User: The target is a Panacea domain-containing protein from Thiotrichales.

Target sequence: MTHPFVFNIKKAIEAILYIAASVEQPSFDRICKIMYFADKQHLEKYGRFICGDNYIAMKDGPIPSGMYDLLKSDSTKQNFRVQDEFLIHLLRAAQLDYFSESDLECLKQASQLSIQELSKDLSWQTVDENDYIKIEQIIATFSDAESLLDYLCEPCYSL

Starting minibinder: MLEERFQKLLEIKEKIKKKPKHKDFDDDVNILIERFVIAKYNGRSDEEKEKILDKMEDLLKLYQ

Computed backbone of the complex, before any changes:
């Protein structure tokens, strides 16, 4: 188990639509990098992932496993189409009421970053390719990582 | 001192006007409340606990 969060498929679809509407070239790679940056920032600031996804260490970076499956899935064709070079073409706008104010803050900020800025975090490279990235590895550079782990690993205090 | 700051932030939470579509507000603030309580229980430093209160304050400011 990489973390205690539960993947929210419906929210992830809306996140794809939001990110794709926010950038000029919404490729799978661009969307995945934005999602990782936003999730890492939201986890650092507010203590949870936005959509509850798991991350896999791939050659070119962390990949949100559930969101990537949605990007490839035929079942999402009502929401967007995939064109040549894995670019997203939107068929509807995102439903923003799926997002908290902190979700939108992080998604918006990450969507404004260049690929170079999104790619600066290399902390995931210690994870074997195709392995899930553990929450401890994602937070390793946070100044309060130990107190965050106390919360994430102590379910008896969640009450 | 930290406890007084925590209680003041709880008062701000109660005063924030909740829009009908802010469904995650209570749950998100509760994450930081629980982090503060757990950090206190586990004997974390005042500096670490103060950082949690800073995050709680920042979250509350998003909701005015």
């Amino acid at each position: 188990m990489t973390h205690p969060f539960v993947f929210n498929i419906k929210k992830a679809i809306e996140a794809i639509l939001y990110i794709a509407a926010s950038v000029e070239q919404p490729s799978f790679d661009r969307i995945c990098k934005i999602m990782y940056f936003a999730d890492k920032q939201h986890l650092e600031k507010y203590g949870r992932f936005i959509c509850g996804d798991n991350y896999i260490a791939m050659k070119d970076g962390p990949i949100p496993s559930g969101m990537y499956d949605l990007l490839k899935s035929d079942s999402t064709k009502q929401n967007f189409r995939v064109q040549d070079e894995f670019l997203i073409h939107l068929l509807r706008a995102a439903q923003l009421d799926y997002f908290s104010e902190s979700d939108l803050e992080c998604l918006k900020q990450a969507s404004q970053l260049s690929i170079q800025e999104l790619s600066k975090d290399l902390s995931w490279q210690t994870v074997d390719e195709n392995d899930y990235i553990k929450i401890e590895q994602i937070i390793a550079t946070f100044s309060d990582a130990e107190s965050l782990l106390d919360y994430l690993c102590e379910p008896c205090y969640s009450l | 001192m930290l406890e007084e700051r925590f209680q003041k932030l709880l008062e701000i939470k109660e005063k924030i006007k909740k829009k009908p579509k802010h469904k995650d507000f209570d749950d998100d603030v509760n994450i930081l409340i629980e982090r503060f309580v757990i950090a206190k229980y586990n004997g974390r430093s005042d500096e670490e606990k103060e950082k949690i209160l800073d995050k709680m304050e920042d979250l509350l400011k998003l909701y005015q």

All structures and binding outcomes here are computed predictions, and none has been measured.

The first mutant combines D28->S and I31->V in helix 2 of the binder. D28 forms a salt bridge with target R48, while I31 rests against target G47, R48 and Y151. What happens?

Model: Predicted binding is far weaker, with no reliable pose. Serine gives up the charge pairing and valine offers less packing surface, so either could be responsible. The starting design remains the baseline.

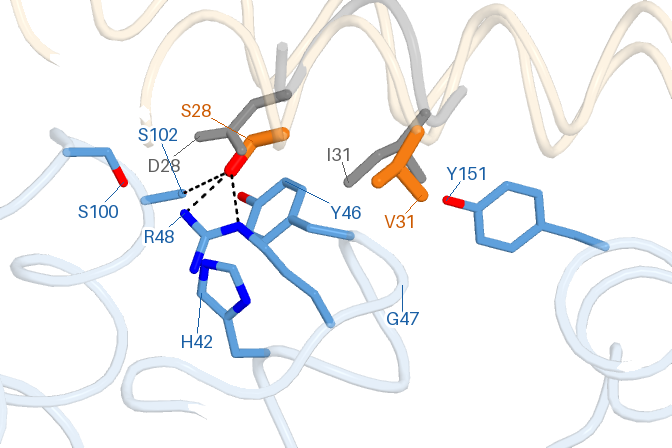
Binder I31->V and D28->S near target G47, R48 and Y151, with old side chains gray, new ones orange and target residues blue. In every panel, a dashed line is a polar contact in that particular model; some don't hold up in repeat predictions, and the text doesn't count them.

User: What about D24->R with E34->Y? The binder's loop residue D24 touches target S100 and lies near the like-charged D103; E34 leans on target Y151.

Model: The calculation strongly disfavors this pair and cannot place the binder with confidence. Arginine might seem suited to a spot near D103, but without a pose the result goes unexplained.

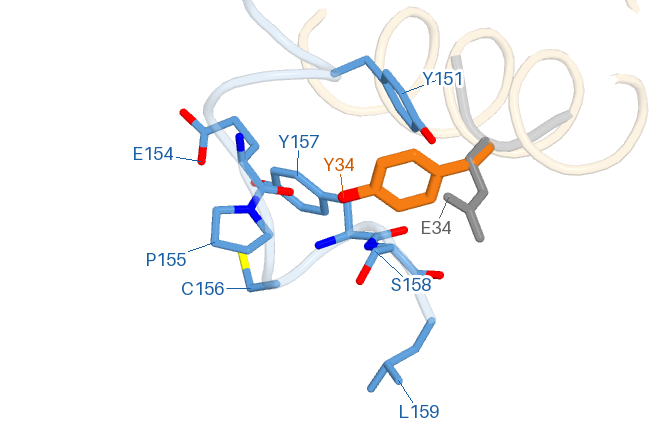
E34->Y laid onto the earlier design's pose, near target Y151 and Y157.

User: Next are L32->Q and R44->S. L32 grazes target K45, and R44, in a loop, forms salt bridges with target E146 and D150.

Model: Predicted binding is essentially unchanged, so the baseline stays. Q32 hydrogen-bonds to the backbone of target Y46, while S44 makes no lasting contact. Either the R44 salt bridges are dispensable or the new bond offsets their loss.

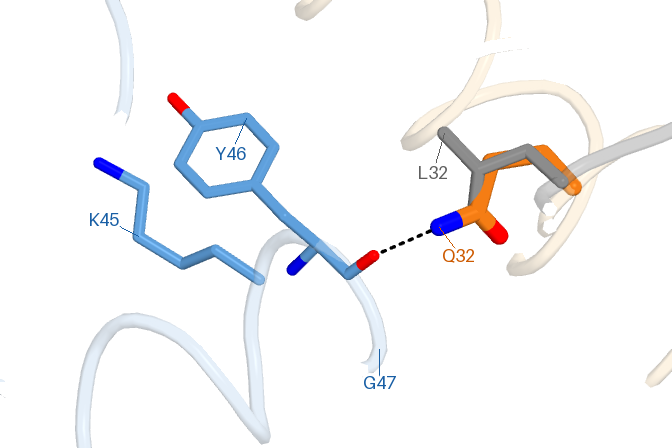
L32->Q beside target K45, Y46 and G47.

User: And I31->P with I38->Q? I31 sits against target G47, R48 and Y151, and I38 against D150, Y151 and Y157.

Model: By the model, this mutant is much less likely to bind, and no dependable pose emerges. Proline may disrupt helix 2, and glutamine puts a polar group against aromatic rings.

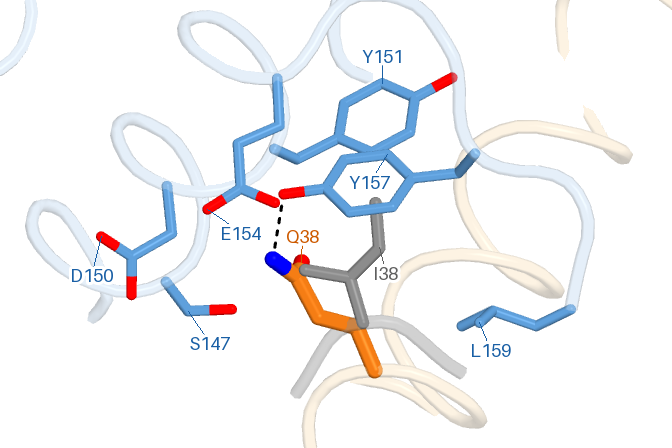
I38->Q near target D150, Y151 and Y157.

User: How does K23->R with D28->L fare? The loop residue K23 brushes target D97 and Y98, and D28 pairs with target R48.

Model: Predicted binding falls sharply, and the placement is uncertain. As with D28->S, the salt bridge is impossible, which suggests it matters, though neither mutant changes D28 alone.

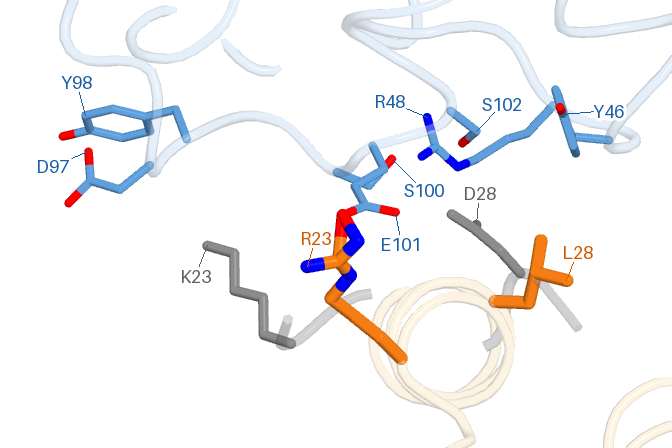
D28->L and K23->R with target R48, D97 and Y98.

User: Now take R44->H and L59->K. R44 pairs with target E146 and D150, and L59, in helix 3, lies against target Y46.

Model: This is heavily disfavored by the calculation, with no trustworthy pose. Since an earlier mutant tolerates losing R44, the likelier cause is a charged lysine in place of the hydrophobic contact with Y46.

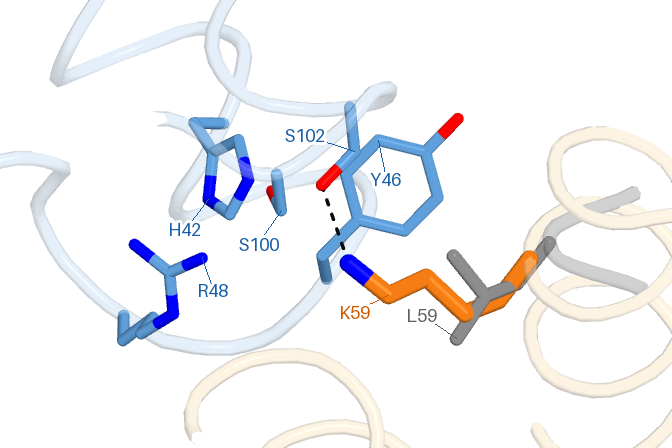
L59->K near target Y46, S100 and S102.

User: What of D24->Y with R35->Y? D24 touches target S100, near D103. R35, in helix 2, forms a salt bridge with target D144, hydrogen-bonds to S147 and contacts L148 and Y151.

Model: Predicted binding is stronger, and this mutant becomes the baseline. Y24 lies along target Y98, F99 and S100 and hydrogen-bonds to the D97 backbone. Y35 hydrogen-bonds to D144, S147 and the L148 backbone while packing against L148 and Y151. Tyrosine plausibly supplies both ring surface and polar bonding, and removing D24 may ease repulsion from D103. The individual contributions cannot be separated.

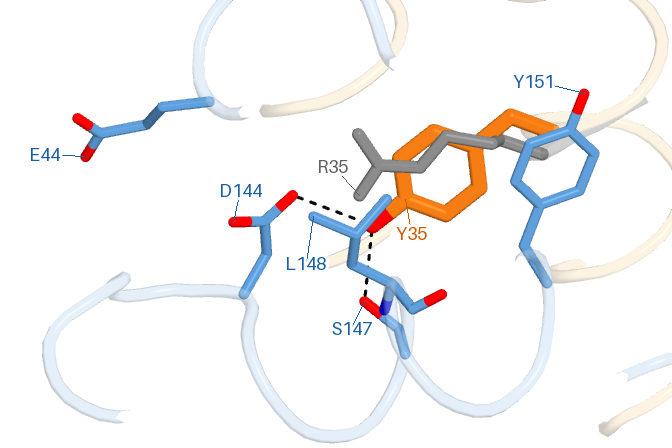
R35->Y among target D144, S147, L148 and Y151.

User: On that baseline, what do E34->D and R44->E do? E34 now only skims target Y151. R44 keeps its salt bridges and also contacts target S147 and the E146 backbone.

Model: The model finds binding far less likely and settles on no clear pose. Glutamate at 44 would face acidic E146 and D150, so repulsion is a reasonable guess, although the shorter D34 may contribute.

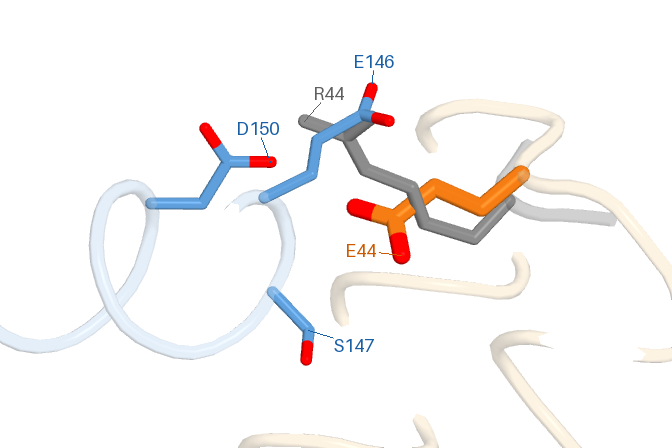
R44->E near target E146, S147 and D150.

User: Consider I31->Y and L59->F. I31 contacts target G47, R48 and Y151, and L59 contacts target Y46.

Model: The calculation favors this mutant, and both substitutions join the baseline. Y31 keeps those neighbors, reaches target F5 and hydrogen-bonds to the G47 backbone, while its own backbone bonds to Y151. F59 covers target S100 and S102 as well as Y46. The larger rings probably fill space the aliphatic side chains leave open. Binder H22 and K23 also gain contacts with the target loop around F99 and D97.

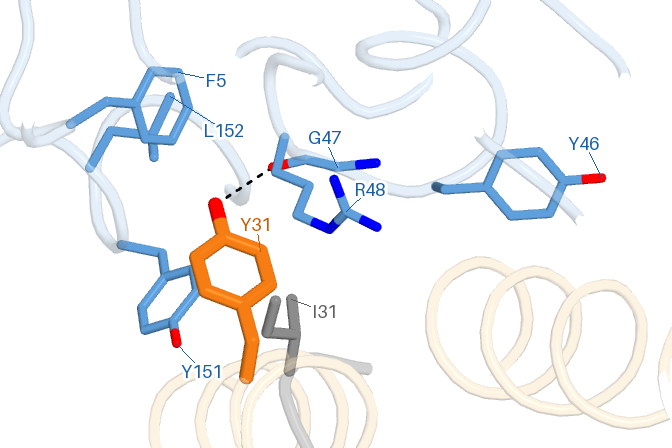
I31->Y among target F5, G47, R48 and Y151.

User: What about K8->E with F59->L? Binder K8, in helix 1, has no regular target partner, while F59 touches target Y46, S100 and S102.

Model: Predicted binding is weaker, so the baseline holds. E8 makes no contact either, and L59 touches only Y46; binder H22 and K23 also lose their recent gains. This points to the value of the phenylalanine ring, though added negative charge could count against this acidic target.

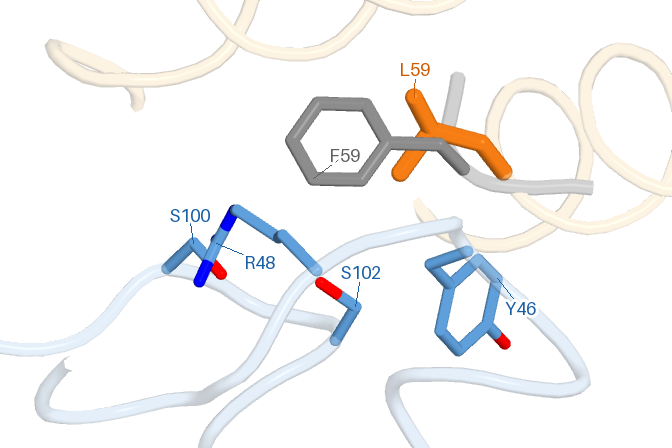
F59->L beside target Y46, S100 and S102.

User: Then K19->S and Y35->W? The loop residue K19 touches target E101. Y35 hydrogen-bonds to target D144, S147 and L148 and packs against Y151.

Model: This mutant is much less likely to bind, by the model. S19 loses E101. W35 packs broadly and bonds to S147, but lacks the hydrogen bonds to D144 and L148. It reaches target G47, while binder Y31 loses its hold there, suggesting that tryptophan crowds its neighbor.

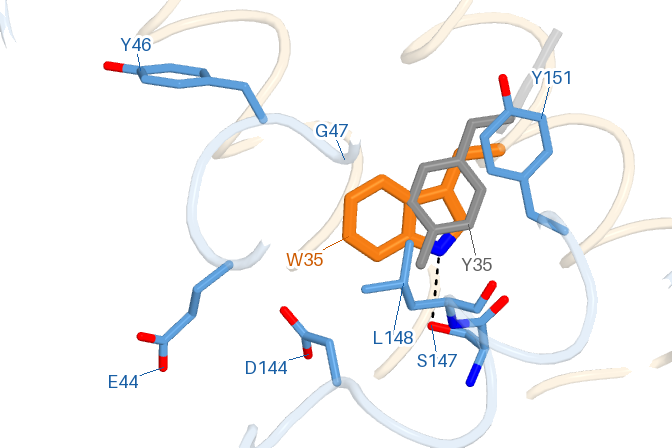
Y35->W among target G47, D144, S147, L148 and Y151.

User: How about N42->S with F59->Y? N42, in helix 2, hardly reaches target D150, and F59 rests on target Y46, S100 and S102.

Model: Predicted binding is far weaker. S42 has no stable contact, and Y59 keeps the same partners as phenylalanine. The contacts do not account for so large a drop; a poorly accommodated hydroxyl at 59 is one possibility.

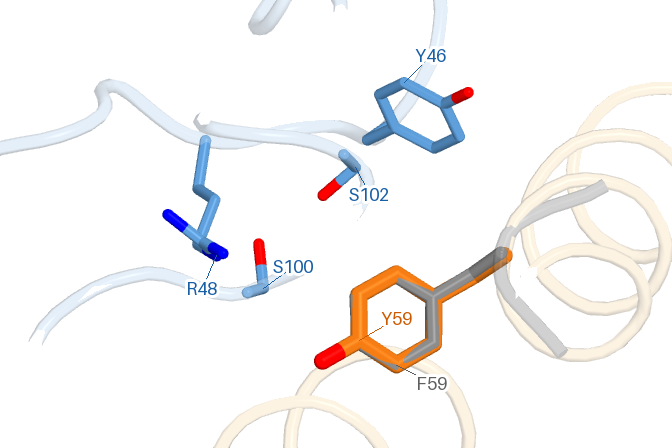
F59->Y with target Y46, R48, S100 and S102.

User: What follows from Y41->M and L62->H? Y41, in helix 2, touches target L159, and L62, in helix 3, touches target E101 and S102.

Model: The calculation has no real preference, and neither is kept. M41 loses L159, while H62 retains leucine's partners and hydrogen-bonds to target Y46 and E105. Both positions may be tolerant, or the effects may cancel.

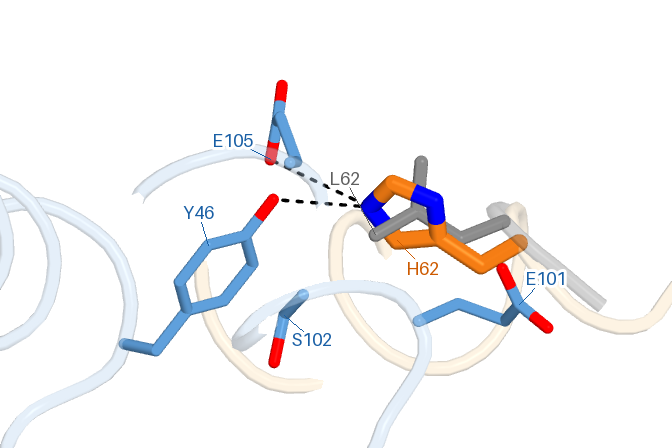
L62->H near target Y46, E101, S102 and E105.

User: And L32->Y with E48->Q? L32 has only glancing contact with target Y46. Binder E48, in helix 3, sits near the like-charged target E146.

Model: The calculation disfavors it. Y32 packs against Y46 and bonds to its backbone, and the now neutral Q48 grazes target S147. However, binder Y31 loses its hydrogen bond to Y151 and Y35 its bond to S147, so bulk at 32 may unsettle more valuable contacts.

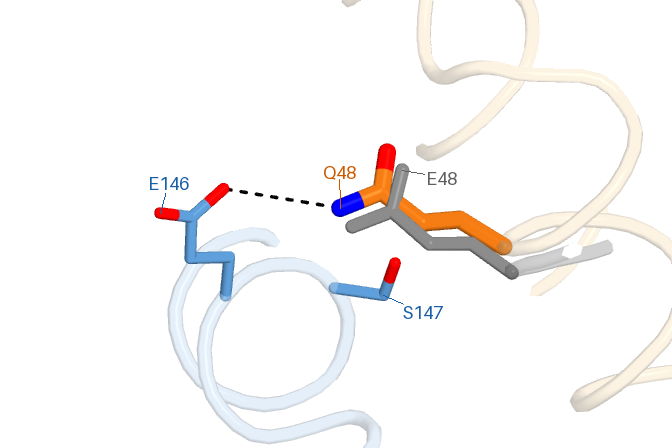
E48->Q near target E146 and S147.

User: Next come L32->I and K55->Q. L32 brushes target Y46. K55, in helix 3, forms a salt bridge with target D144, bonds to the E44 backbone and lies against K45 and Y46.

Model: Predicted binding weakens greatly, and the binder shifts position. I32 packs against Y46, but Q55 holds none of lysine's contacts, and binder Y31 slips from target F5. Lysine's charge and reach probably help anchor the pose, though isoleucine may share the blame.

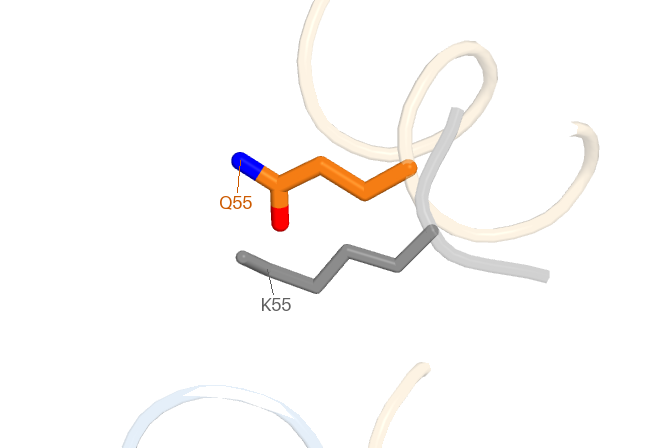
K55->Q, with the old binder laid onto the new pose and no target residue close enough to draw.

User: What happens with Y31->L and Y63->E? Y31 sits among target F5, G47, R48 and Y151. Y63, in helix 3, lies against target E101 and bonds to its backbone.

Model: Binding becomes far less likely in the model, which yields no credible pose. Leucine lacks the ring and hydroxyl of Y31, and glutamate at 63 would bring a like charge toward E101. Either could explain it.

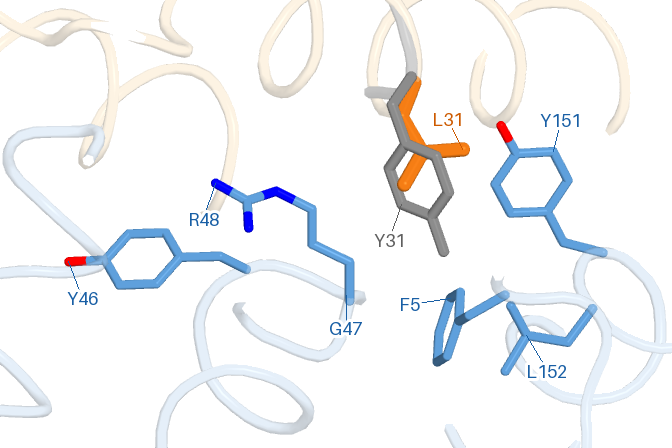
Y31->L laid onto the earlier design's pose, near target F5, G47, R48 and Y151.

User: And I38->M with R44->K? I38 contacts target Y151 and Y157, while R44 pairs with target E146 and D150.

Model: Predicted binding stays about level, and the baseline is retained. M38 keeps Y151 and trades Y157 for C156; K44 keeps the D150 salt bridge but loses E146. Preserving hydrophobicity at 38 and charge at 44 appears sufficient.

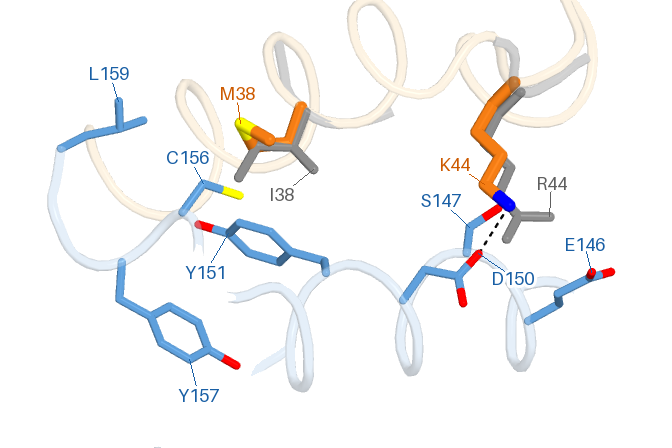
R44->K and I38->M near target E146, D150, Y151, C156 and Y157.

User: What about N42->G with F59->Y? N42 skims target D150, and F59 covers target Y46, S100 and S102.

Model: Predicted binding is weaker, though less so than with serine at 42. G42 makes no contact, and Y59 again keeps phenylalanine's partners, so the contacts give no explanation. Both mutants replace N42 as well as F59, leaving either as a possible cause.

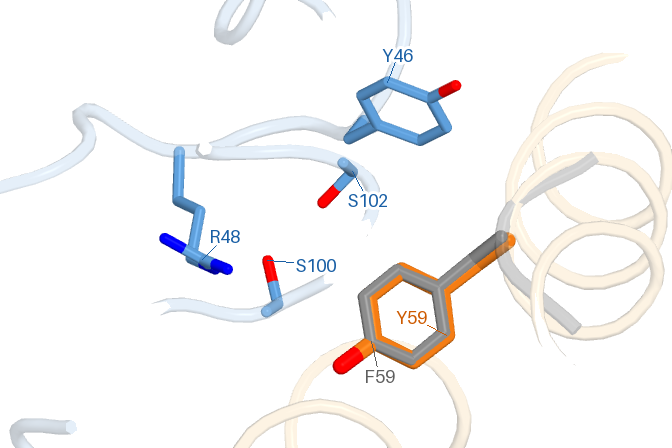
F59->Y beside target Y46, S100 and S102.

User: Which design is best overall, and what does this target want?

Model: The best carries D24->Y, I31->Y, R35->Y and L59->F. Its predicted binding is far stronger than the starting design's, with a confidently modelled interface.

Final sequence: MLEERFQKLLEIKEKIKKKPKHKYFDDDVNYLIEYFVIAKYNGRSDEEKEKILDKMEDFLKLYQ

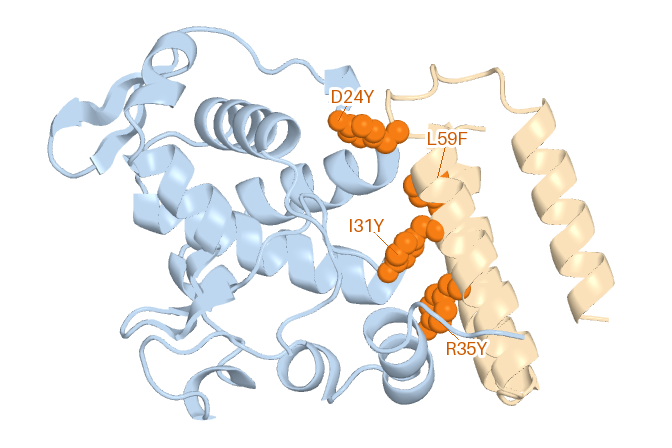
The whole final complex, with the target pale blue, the binder pale orange and side chains that differ from the start as orange spheres.

The predictions favor aromatic side chains that fit closely and, where possible, hydrogen-bond. On the binder, that means tyrosine at 31 against target F5, G47, R48 and Y151; tyrosine at 35 against D144, S147 and L148; tyrosine at 24 by Y98; and phenylalanine at 59 over Y46, S100 and S102. Around these, they favor acidic D28 opposite target R48, basic K55 opposite D144, a hydrophobic residue at 38 against Y151, and Y63 against E101. Binder positions 41, 44 and 62 appear more forgiving.

Because substitutions come in pairs, the warnings are inferences. The calculations argue against proline or smaller side chains at 31, tryptophan at 35, tyrosine at 32, lysine or tyrosine at 59, losing the charge at 28 or 55, and acidic residues at 44 or 63, where they would face the target's own acids.